Client: The target is the ribosomal protein S18 acetylase RimI from Fontibacillus, and the binder is a nanobody. Residues are numbered sequentially along each chain.
Target sequence: MDNYLDQISCEAGLFQIRQANSNDFDLIRSLLIEAASWMGTLSFQQWKPEQFTVEEVQSYFNSRDIYILCSNHEAVGMCTIQDDDPGYWGHLNEPGYSYLHRLTLRTSYRGKNLSKEIIYWAARRSKEQNRKGLRLDTAAQNDKLNSLYQKLGFEPKGKGQKGDRHYVLYEMNSKLYNQL
Starting nanobody, the first baseline: QVQLQESGGGTVQPGGSLKLSCSAAPEFTLSTYTVGWFRQAPGQEREFVAGIRPGDDNTYYADSVKGRFTISRDNAMNAVYLQMNSVKAEDTAVYYCAAKYGGSMDTKEAYYQYWGQGTQVTVSS

Structure prediction before any mutation:
Amino acid sequence: MDNYLDQISCEAGLFQIRQANSNDFDLIRSLLIEAASWMGTLSFQQWKPEQFTVEEVQSYFNSRDIYILCSNHEAVGMCTIQDDDPGYWGHLNEPGYSYLHRLTLRTSYRGKNLSKEIIYWAARRSKEQNRKGLRLDTAAQNDKLNSLYQKLGFEPKGKGQKGDRHYVLYEMNSKLYNQL
Amino acid sequence: QVQLQESGGGTVQPGGSLKLSCSAAPEFTLSTYTVGWFRQAPGQEREFVAGIRPGDDNTYYADSVKGRFTISRDNAMNAVYLQMNSVKAEDTAVYYCAAKYGGSMDTKEAYYQYWGQGTQVTVSS
Repeated sequence: MDNYLDQISCEAGLFQIRQANSNDFDLIRSLLIEAASWMGTLSFQQWKPEQFTVEEVQSYFNSRDIYILCSNHEAVGMCTIQDDDPGYWGHLNEPGYSYLHRLTLRTSYRGKNLSKEIIYWAARRSKEQNRKGLRLDTAAQNDKLNSLYQKLGFEPKGKGQKGDRHYVLYEMNSKLYNQL
Repeated sequence: QVQLQESGGGTVQPGGSLKLSCSAAPEFTLSTYTVGWFRQAPGQEREFVAGIRPGDDNTYYADSVKGRFTISRDNAMNAVYLQMNSVKAEDTAVYYCAAKYGGSMDTKEAYYQYWGQGTQVTVSS
């Protein structure tokens, strides 16, 4: 039976959040591949389906907490939270922070401000875990996401580059984080 | 029903060594969990001692035991160990093994889903 950690009630509806375990491997991989395949139908593609190999997804279970967003017992989205991120944060990587990655929603749940609710939930969860704050990153050229994170109360902390990808590193404003 | 079982507790002299074991029934595959050791001295809250992640066996230690204790995993034996070296009087406690979903290292007991019954370690001079 599903063991829900928390609940989100918003304009888009009523949602539950649970933590994934090893029995959710195929579900998690399918959510990621679906999102990547959908991106392939657009003019740009941030994720490619082939990047979500068995090994790649297993590494998420090994080093991250994986959360599944549900509606009526069906998975509609996910995210991961990890306790360090040297790959993106490099010398700025700091123990004691939460690093949010792999936030995705099934197509019918996009565009409803649900990502905001998941991000604020992730901040509240991180505070319960005694984490110092919530961090994330996005492509520098993604004007929509950069604008969204700043409106949500994230502040840029640095920039990085992986191959030809330039990205901005964000941390939630500490006053907002402590009040959530 | 108890999923985890500690063993190896006992009395040890200051400066001595002791090895604790945490095992599980075959149907409870420890290798897929983050495993932590916690301890509780009389009148104290339970505190984190050491932890080990699934897969890559990355480890984490409380400052009070760093350099003296070593956590390790043997997946073939479905077991996790705590090697306690250079023990001190303040290490006297009941030691608990705990397992949680996910690969993040959590030091708060509230985030661990499965617990053993504990094993007493007494450091006496």
Every structure and binding effect discussed here is computed, read from a structure prediction model's scoring of the interface, and none is measured.

Client: Does the Y111F mutant lose affinity for the target?

Consultant: No, it is predicted to gain affinity, so F111 joins the baseline. Position 111 is in the nanobody's CDR3. Y111 packs against R125, E128 and Q129 on a target helix, and its side chain also hydrogen-bonds to the backbone of E128. F111 keeps all the packing and gives up that bond. The hydroxyl therefore seems dispensable, though the contacts don't show why losing it should help.

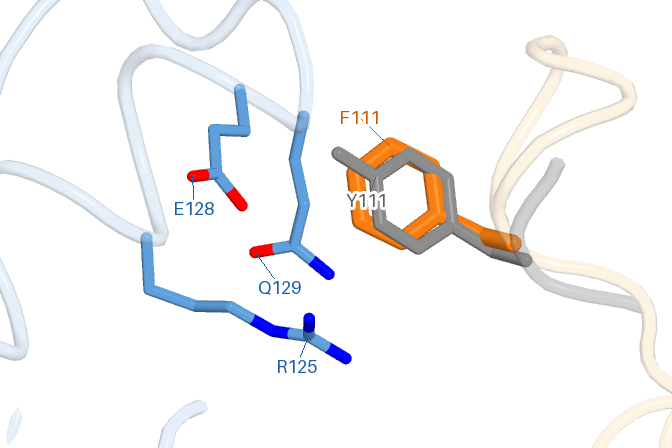
Close-up of Y111F with target residues R125, E128 and Q129; the old side chain is gray, the new one orange and the target blue. In every panel, a dashed line is a polar contact in that particular model; only those that persist from model to model count as bonds in the text.

Client: Could you advise me whether Y101L, also in CDR3, weakens or strengthens the binder's grip on the target?

Consultant: It strengthens it, according to the prediction, and L101 is carried forward. Y101 packs on the target's Q19 and N21, while its backbone hydrogen-bonds to Q19. L101 does exactly the same. Nearby, the backbone of the binder's G103 gains a hydrogen bond to D65, and that of M105 loses one to D83. One bond gained and one lost hardly account for the improvement. At most, I'd infer that this spot needs no aromatic ring and accepts a compact, greasy side chain.

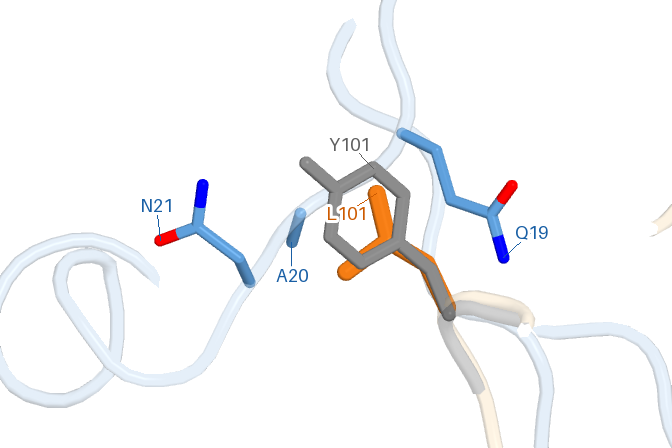
Close-up of Y101L with target residues Q19, A20 and N21.

Client: I'm working through a panel of designs and would appreciate your view on M105R: does it make the binder stick better?

Consultant: Yes, binding is predicted to improve, and R105 enters the baseline. M105 offers only a backbone hydrogen bond, by now to the target's R131. R105 makes its backbone bond to D83 instead, and its side chain forms salt bridges with both D83 and D84, neighbouring acids on a target loop. There is a price: the binder's R53, in CDR2, gives up its own salt bridge with D83 and rests on S63, and S104 no longer packs on D83. The likely reason for the net gain is charge, a positive side chain facing two negative ones.

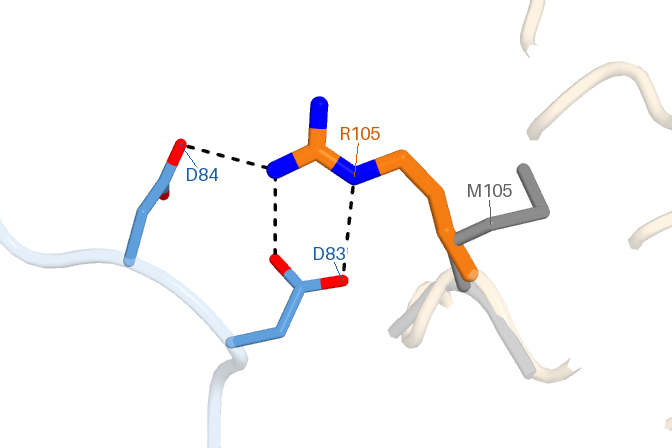
Close-up of M105R with target residues D83 and D84.

Client: I wonder if you could help me understand the effect of G103N together with T107F on how well the binder recognises the target.

Consultant: Recognition suffers badly in the prediction, and the baseline stays as it is. G103 lies against the target backbone, pairing with R64 backbone to backbone and hydrogen-bonding to D65 through its own backbone. T107 has no lasting contact to lose. With both edits, the model can't settle on a way to dock the binder, so there are no new contacts to interpret. A side chain at 103 may crowd that close backbone pairing, but with two edits made at once, the blame can't be assigned.

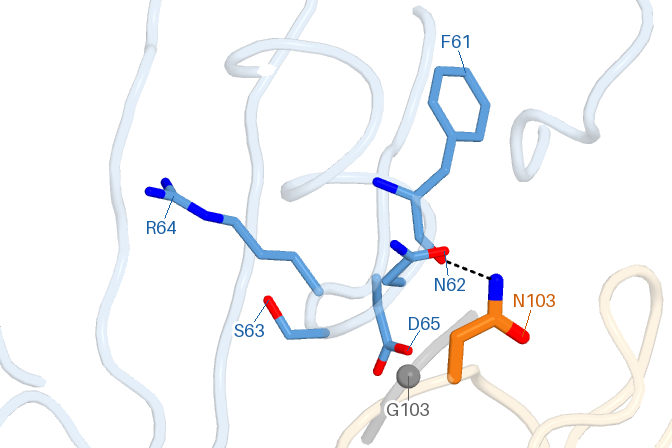
Close-up of G103N with target residues F61, N62, S63, R64 and D65.

Client: Will the target be bound less tightly after G102D?

Consultant: Yes, much less tightly, by prediction, and the edit is dropped. G102 makes only light contact with the target's Q19, R64 and D65, yet replacing it leaves the model without a dependable docked arrangement. Two explanations are open: D102 brings a negative charge close to D65, and it puts a side chain where glycine has none. This mutant alone can't separate them.

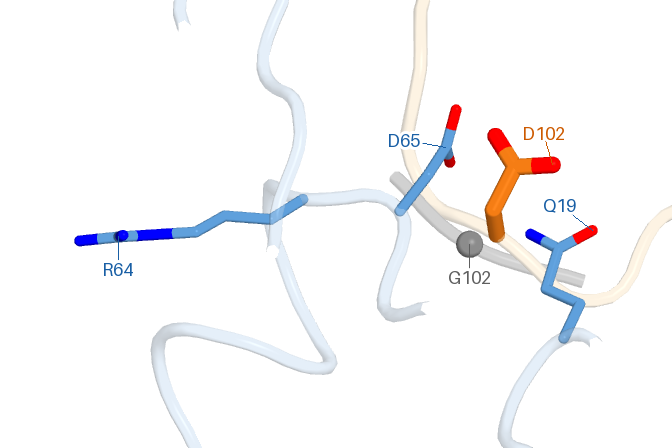
Close-up of G102D, the variant laid onto the earlier design's pose, with target residues Q19, R64 and D65.

Client: Determine whether the mutant carrying both S104K and F111A retains, exceeds or falls short of the baseline's binding.

Consultant: It falls far short in the prediction, so neither edit is kept. S104 hydrogen-bonds to D65 through both its backbone and its side chain. K104 abandons D65, packing on D83 and forming a salt bridge with D84 instead. A111 is too small to keep F111's hold on the helix. The whole binder shifts, and T32, D106 and K108 lose contacts with S22, Q129 and the backbone of E128 respectively. Evidently the new salt bridge doesn't compensate, but which edit does the greater harm is unresolved.

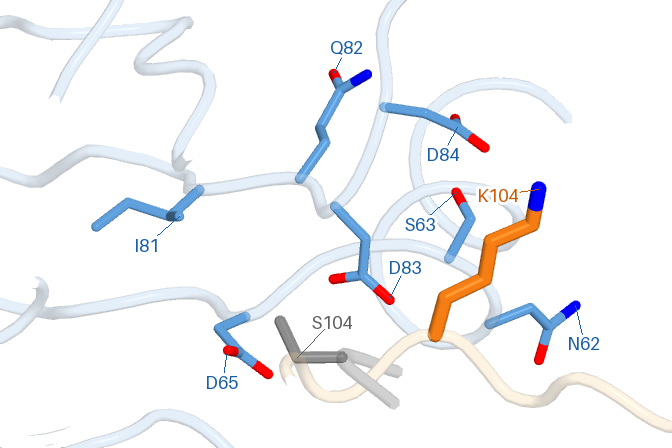
Close-up of S104K with target residues N62, S63, D65, I81, Q82, D83 and D84.

Client: Does the F111N mutant lose affinity for the target?

Consultant: No, affinity is predicted to be about the same, and F111 stays in the baseline. F111 packs on R125, E128 and Q129, whereas N111 reaches only Q129. Meanwhile the binder's S104 and R105 pick up packing on D83, which may offset the loss. The inference is that this edge of the interface tolerates a polar side chain, and that the aromatic ring isn't essential.

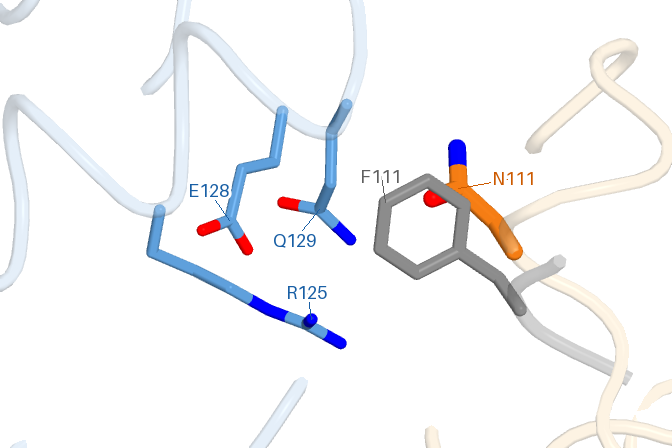
Close-up of F111N with target residues R125, E128 and Q129.

Client: Would L101S combined with R105P weaken or strengthen the binder's grip?

Consultant: Weaken it severely, on the model's reckoning, so the baseline is unchanged. L101 packs on Q19 and N21, and R105 holds D83 and D84 with its charge. Serine is smaller and more polar than leucine, and proline has no charge to offer the acids. The predicted complex loses its definition, so no replacement contacts can be trusted. Losing the charge at 105 is a plausible contributor, but the two edits can't be told apart.

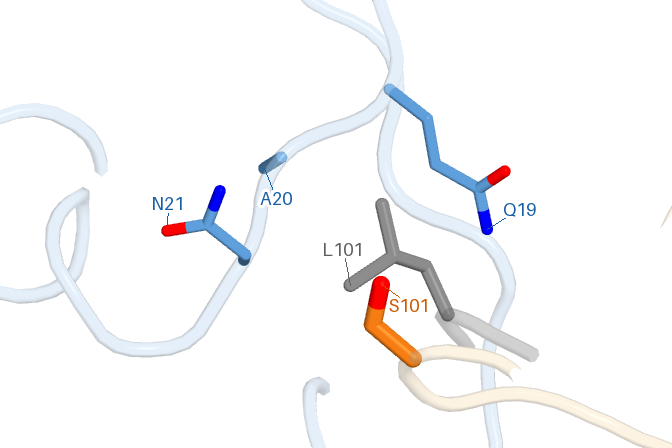
Close-up of L101S with target residues Q19, A20 and N21.

Client: Back to position 102: does G102N make the binder stick better to the target?

Consultant: No, binding is predicted to be far worse, and G102 remains. Asparagine is about the size of aspartate but uncharged, and again the model finds no reliable placement for the binder. Negative charge therefore can't be the whole explanation for the G102D result. The simpler inference is that this light contact with Q19, R64 and D65 leaves little room for a side chain, or that the loop needs glycine's flexibility.

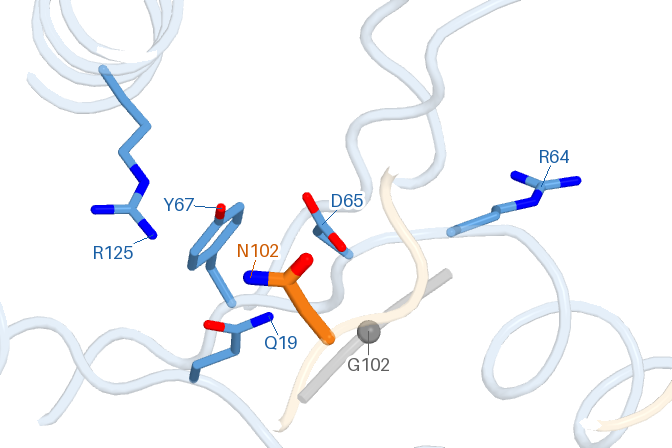
Close-up of G102N, the variant laid onto the earlier design's pose, with target residues Q19, R64, D65, Y67 and R125.

Client: And what is the effect of R105N on how well the binder recognises the target?

Consultant: Recognition suffers, the model predicts, though not as drastically as with the glycine edits. R105 stays. N105 keeps the backbone hydrogen bond to D83 and packs on that residue, but both salt bridges, to D83 and D84, are gone. The binder's R53 recovers its salt bridge with D83, and D106 now packs on Q129, yet neither makes up the difference. This fits the idea that position 105 needs its positive charge.

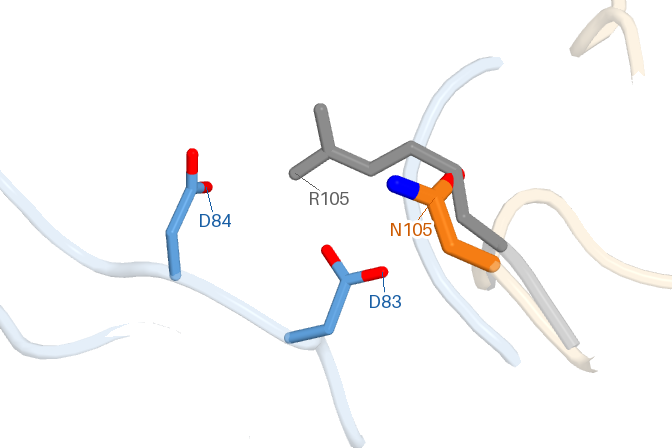
Close-up of R105N with target residues D83 and D84.

Client: Will the target be bound less tightly after F111E?

Consultant: No, about equally tightly, as far as the model can tell, so the baseline keeps F111. E111 exchanges the packing on R125, E128 and Q129 for a salt bridge with R125, an attraction of opposite charges. The binder's D106 loses its hydrogen bond to Q129. The new charge pair probably offsets what is lost, which again makes 111 look like a forgiving position.

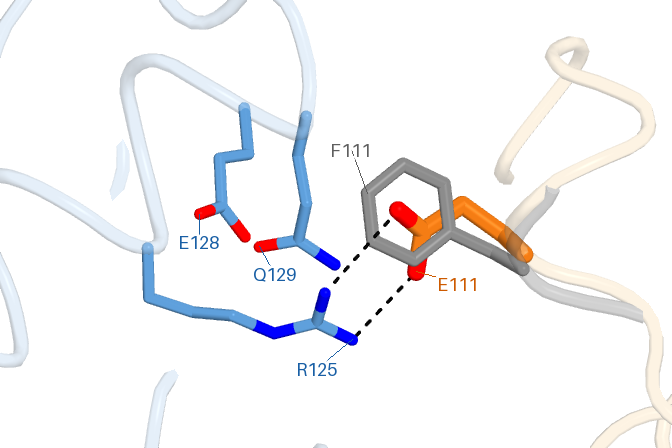
Close-up of F111E with target residues R125, E128 and Q129.

Client: Determine whether the L101P mutant retains, exceeds or falls short of the baseline's binding.

Consultant: It is predicted to fall short, and L101 stays. P101 shows the same contacts as L101: the backbone hydrogen bond to Q19 and the packing on Q19 and N21. The contacts therefore don't explain the loss. Proline's rigidity may strain the loop, but that is only a guess.

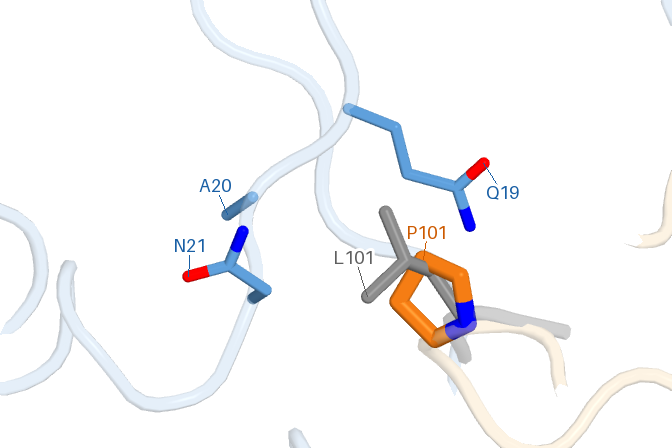
Close-up of L101P with target residues Q19, A20 and N21.

Client: Does the mutant with D106E and K108Q lose affinity for the target?

Consultant: No, it is predicted to gain affinity, and both edits enter the baseline. D106 has mixed contacts: a salt bridge with R131 and a hydrogen bond to Q129, but also an uncomfortable closeness to D65, which carries the same charge. E106 only grazes Q129 and R131. K108 packs on N130 and hydrogen-bonds to the backbone of E128; Q108 hydrogen-bonds to N130 and to the backbone of Q129. R105 also adds packing on D83. Relief from the like charges and a well-matched polar amide at 108 could both help, but the edits came together, so neither earns the credit alone.

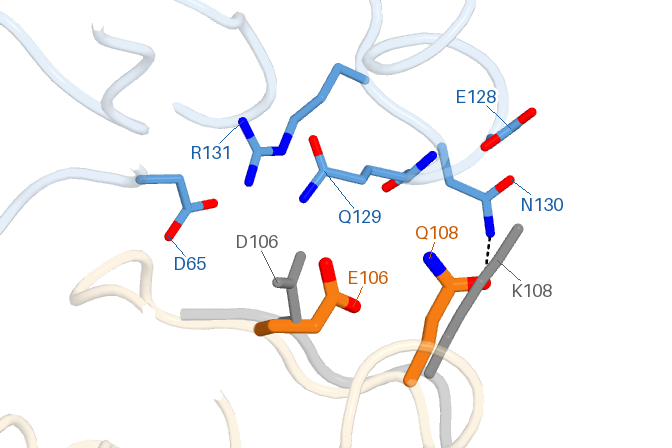
Close-up of K108Q and D106E with target residues D65, E128, Q129, N130 and R131.

Client: Would G102V weaken or strengthen the grip?

Consultant: Weaken it greatly, by prediction, so G102 stays. Here the glycine lightly touches Q19, F61, R64 and D65. Valine is nonpolar, yet the docked arrangement becomes as uncertain as with aspartate or asparagine. Charged, polar and greasy replacements all fail, which points to the side chain itself as the problem.

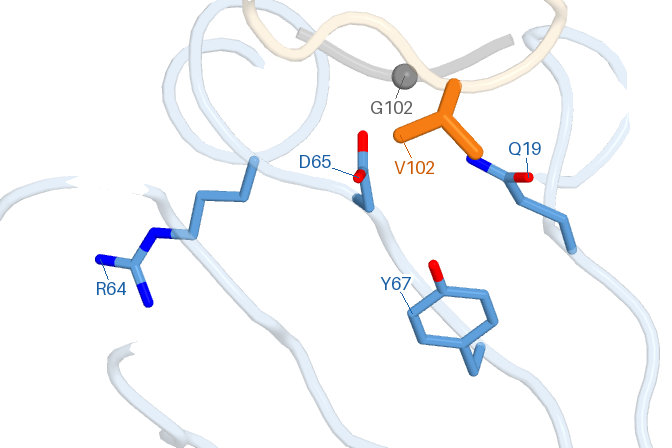
Close-up of G102V, the variant laid onto the earlier design's pose, with target residues Q19, R64, D65 and Y67.

Client: Does G103K make the binder stick better to the target?

Consultant: No, much worse, the model predicts, and G103 is retained. This edit stands alone, so it shows that changing 103 can be enough to spoil the predicted docking. The glycine's backbone bonds to R64 and D65 can no longer be relied on. Lysine's bulk is the likely trouble, though its positive charge near R64 might add to it.

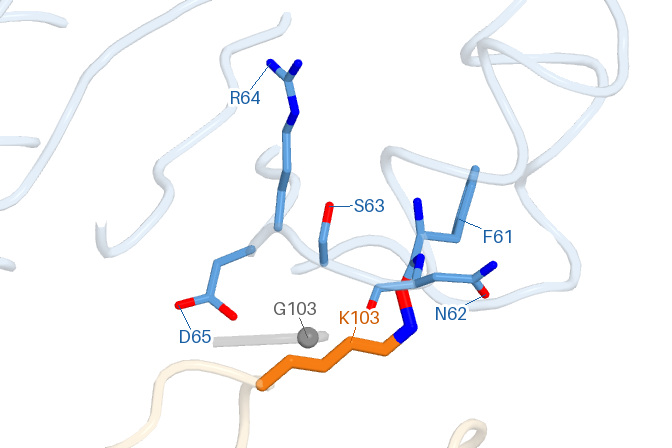
Close-up of G103K with target residues F61, N62, S63, R64 and D65.

Client: Then how does G103L affect recognition of the target?

Consultant: Recognition again suffers heavily in the prediction, and the baseline stands. Leucine carries no charge, yet the model still can't place the binder with confidence against R64 and D65. Bulk, or lost flexibility, is therefore a better explanation than charge.

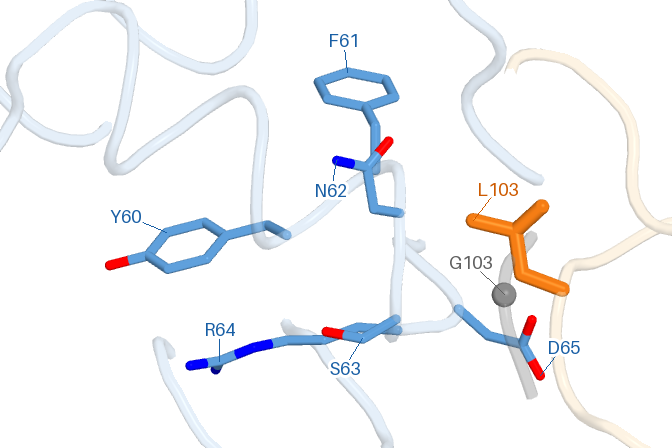
Close-up of G103L with target residues Y60, F61, N62, S63, R64 and D65.

Client: Which design is best overall, and how does it differ from the start?

Consultant: The last baseline, with Y101L, M105R, D106E, K108Q and Y111F. It is predicted to bind far better than the starting nanobody.
Final sequence: QVQLQESGGGTVQPGGSLKLSCSAAPEFTLSTYTVGWFRQAPGQEREFVAGIRPGDDNTYYADSVKGRFTISRDNAMNAVYLQMNSVKAEDTAVYYCAAKLGGSRETQEAFYQYWGQGTQVTVSS

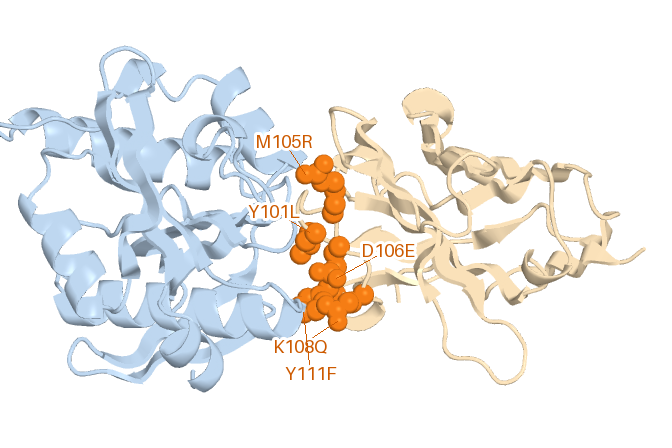
The whole final complex, with the target in pale blue, the binder in pale orange and the side chains that differ from the start as orange spheres.

Client: So what does this target want from a binder?

Consultant: The predictions favor a CDR3 that carries most of the interface. Keep glycine at 102 and 103, where the loop runs close to Q19, R64 and D65; every replacement tried there, alone or in company, is predicted to do great harm. Put a positive side chain at 105 to face D83 and D84, since a neutral asparagine does worse. At 101, leucine is favored over tyrosine and proline against Q19 and N21. Serine at 104 suits D65, though its replacement was tested only alongside F111A. Position 111 is flexible: phenylalanine edges out tyrosine, and asparagine or glutamate does about as well. Glutamate at 106 with glutamine at 108 is a favorable pair whose shares remain unknown. Above all, avoid side chains at the two glycines, and don't give up the positive charge facing the acidic loop.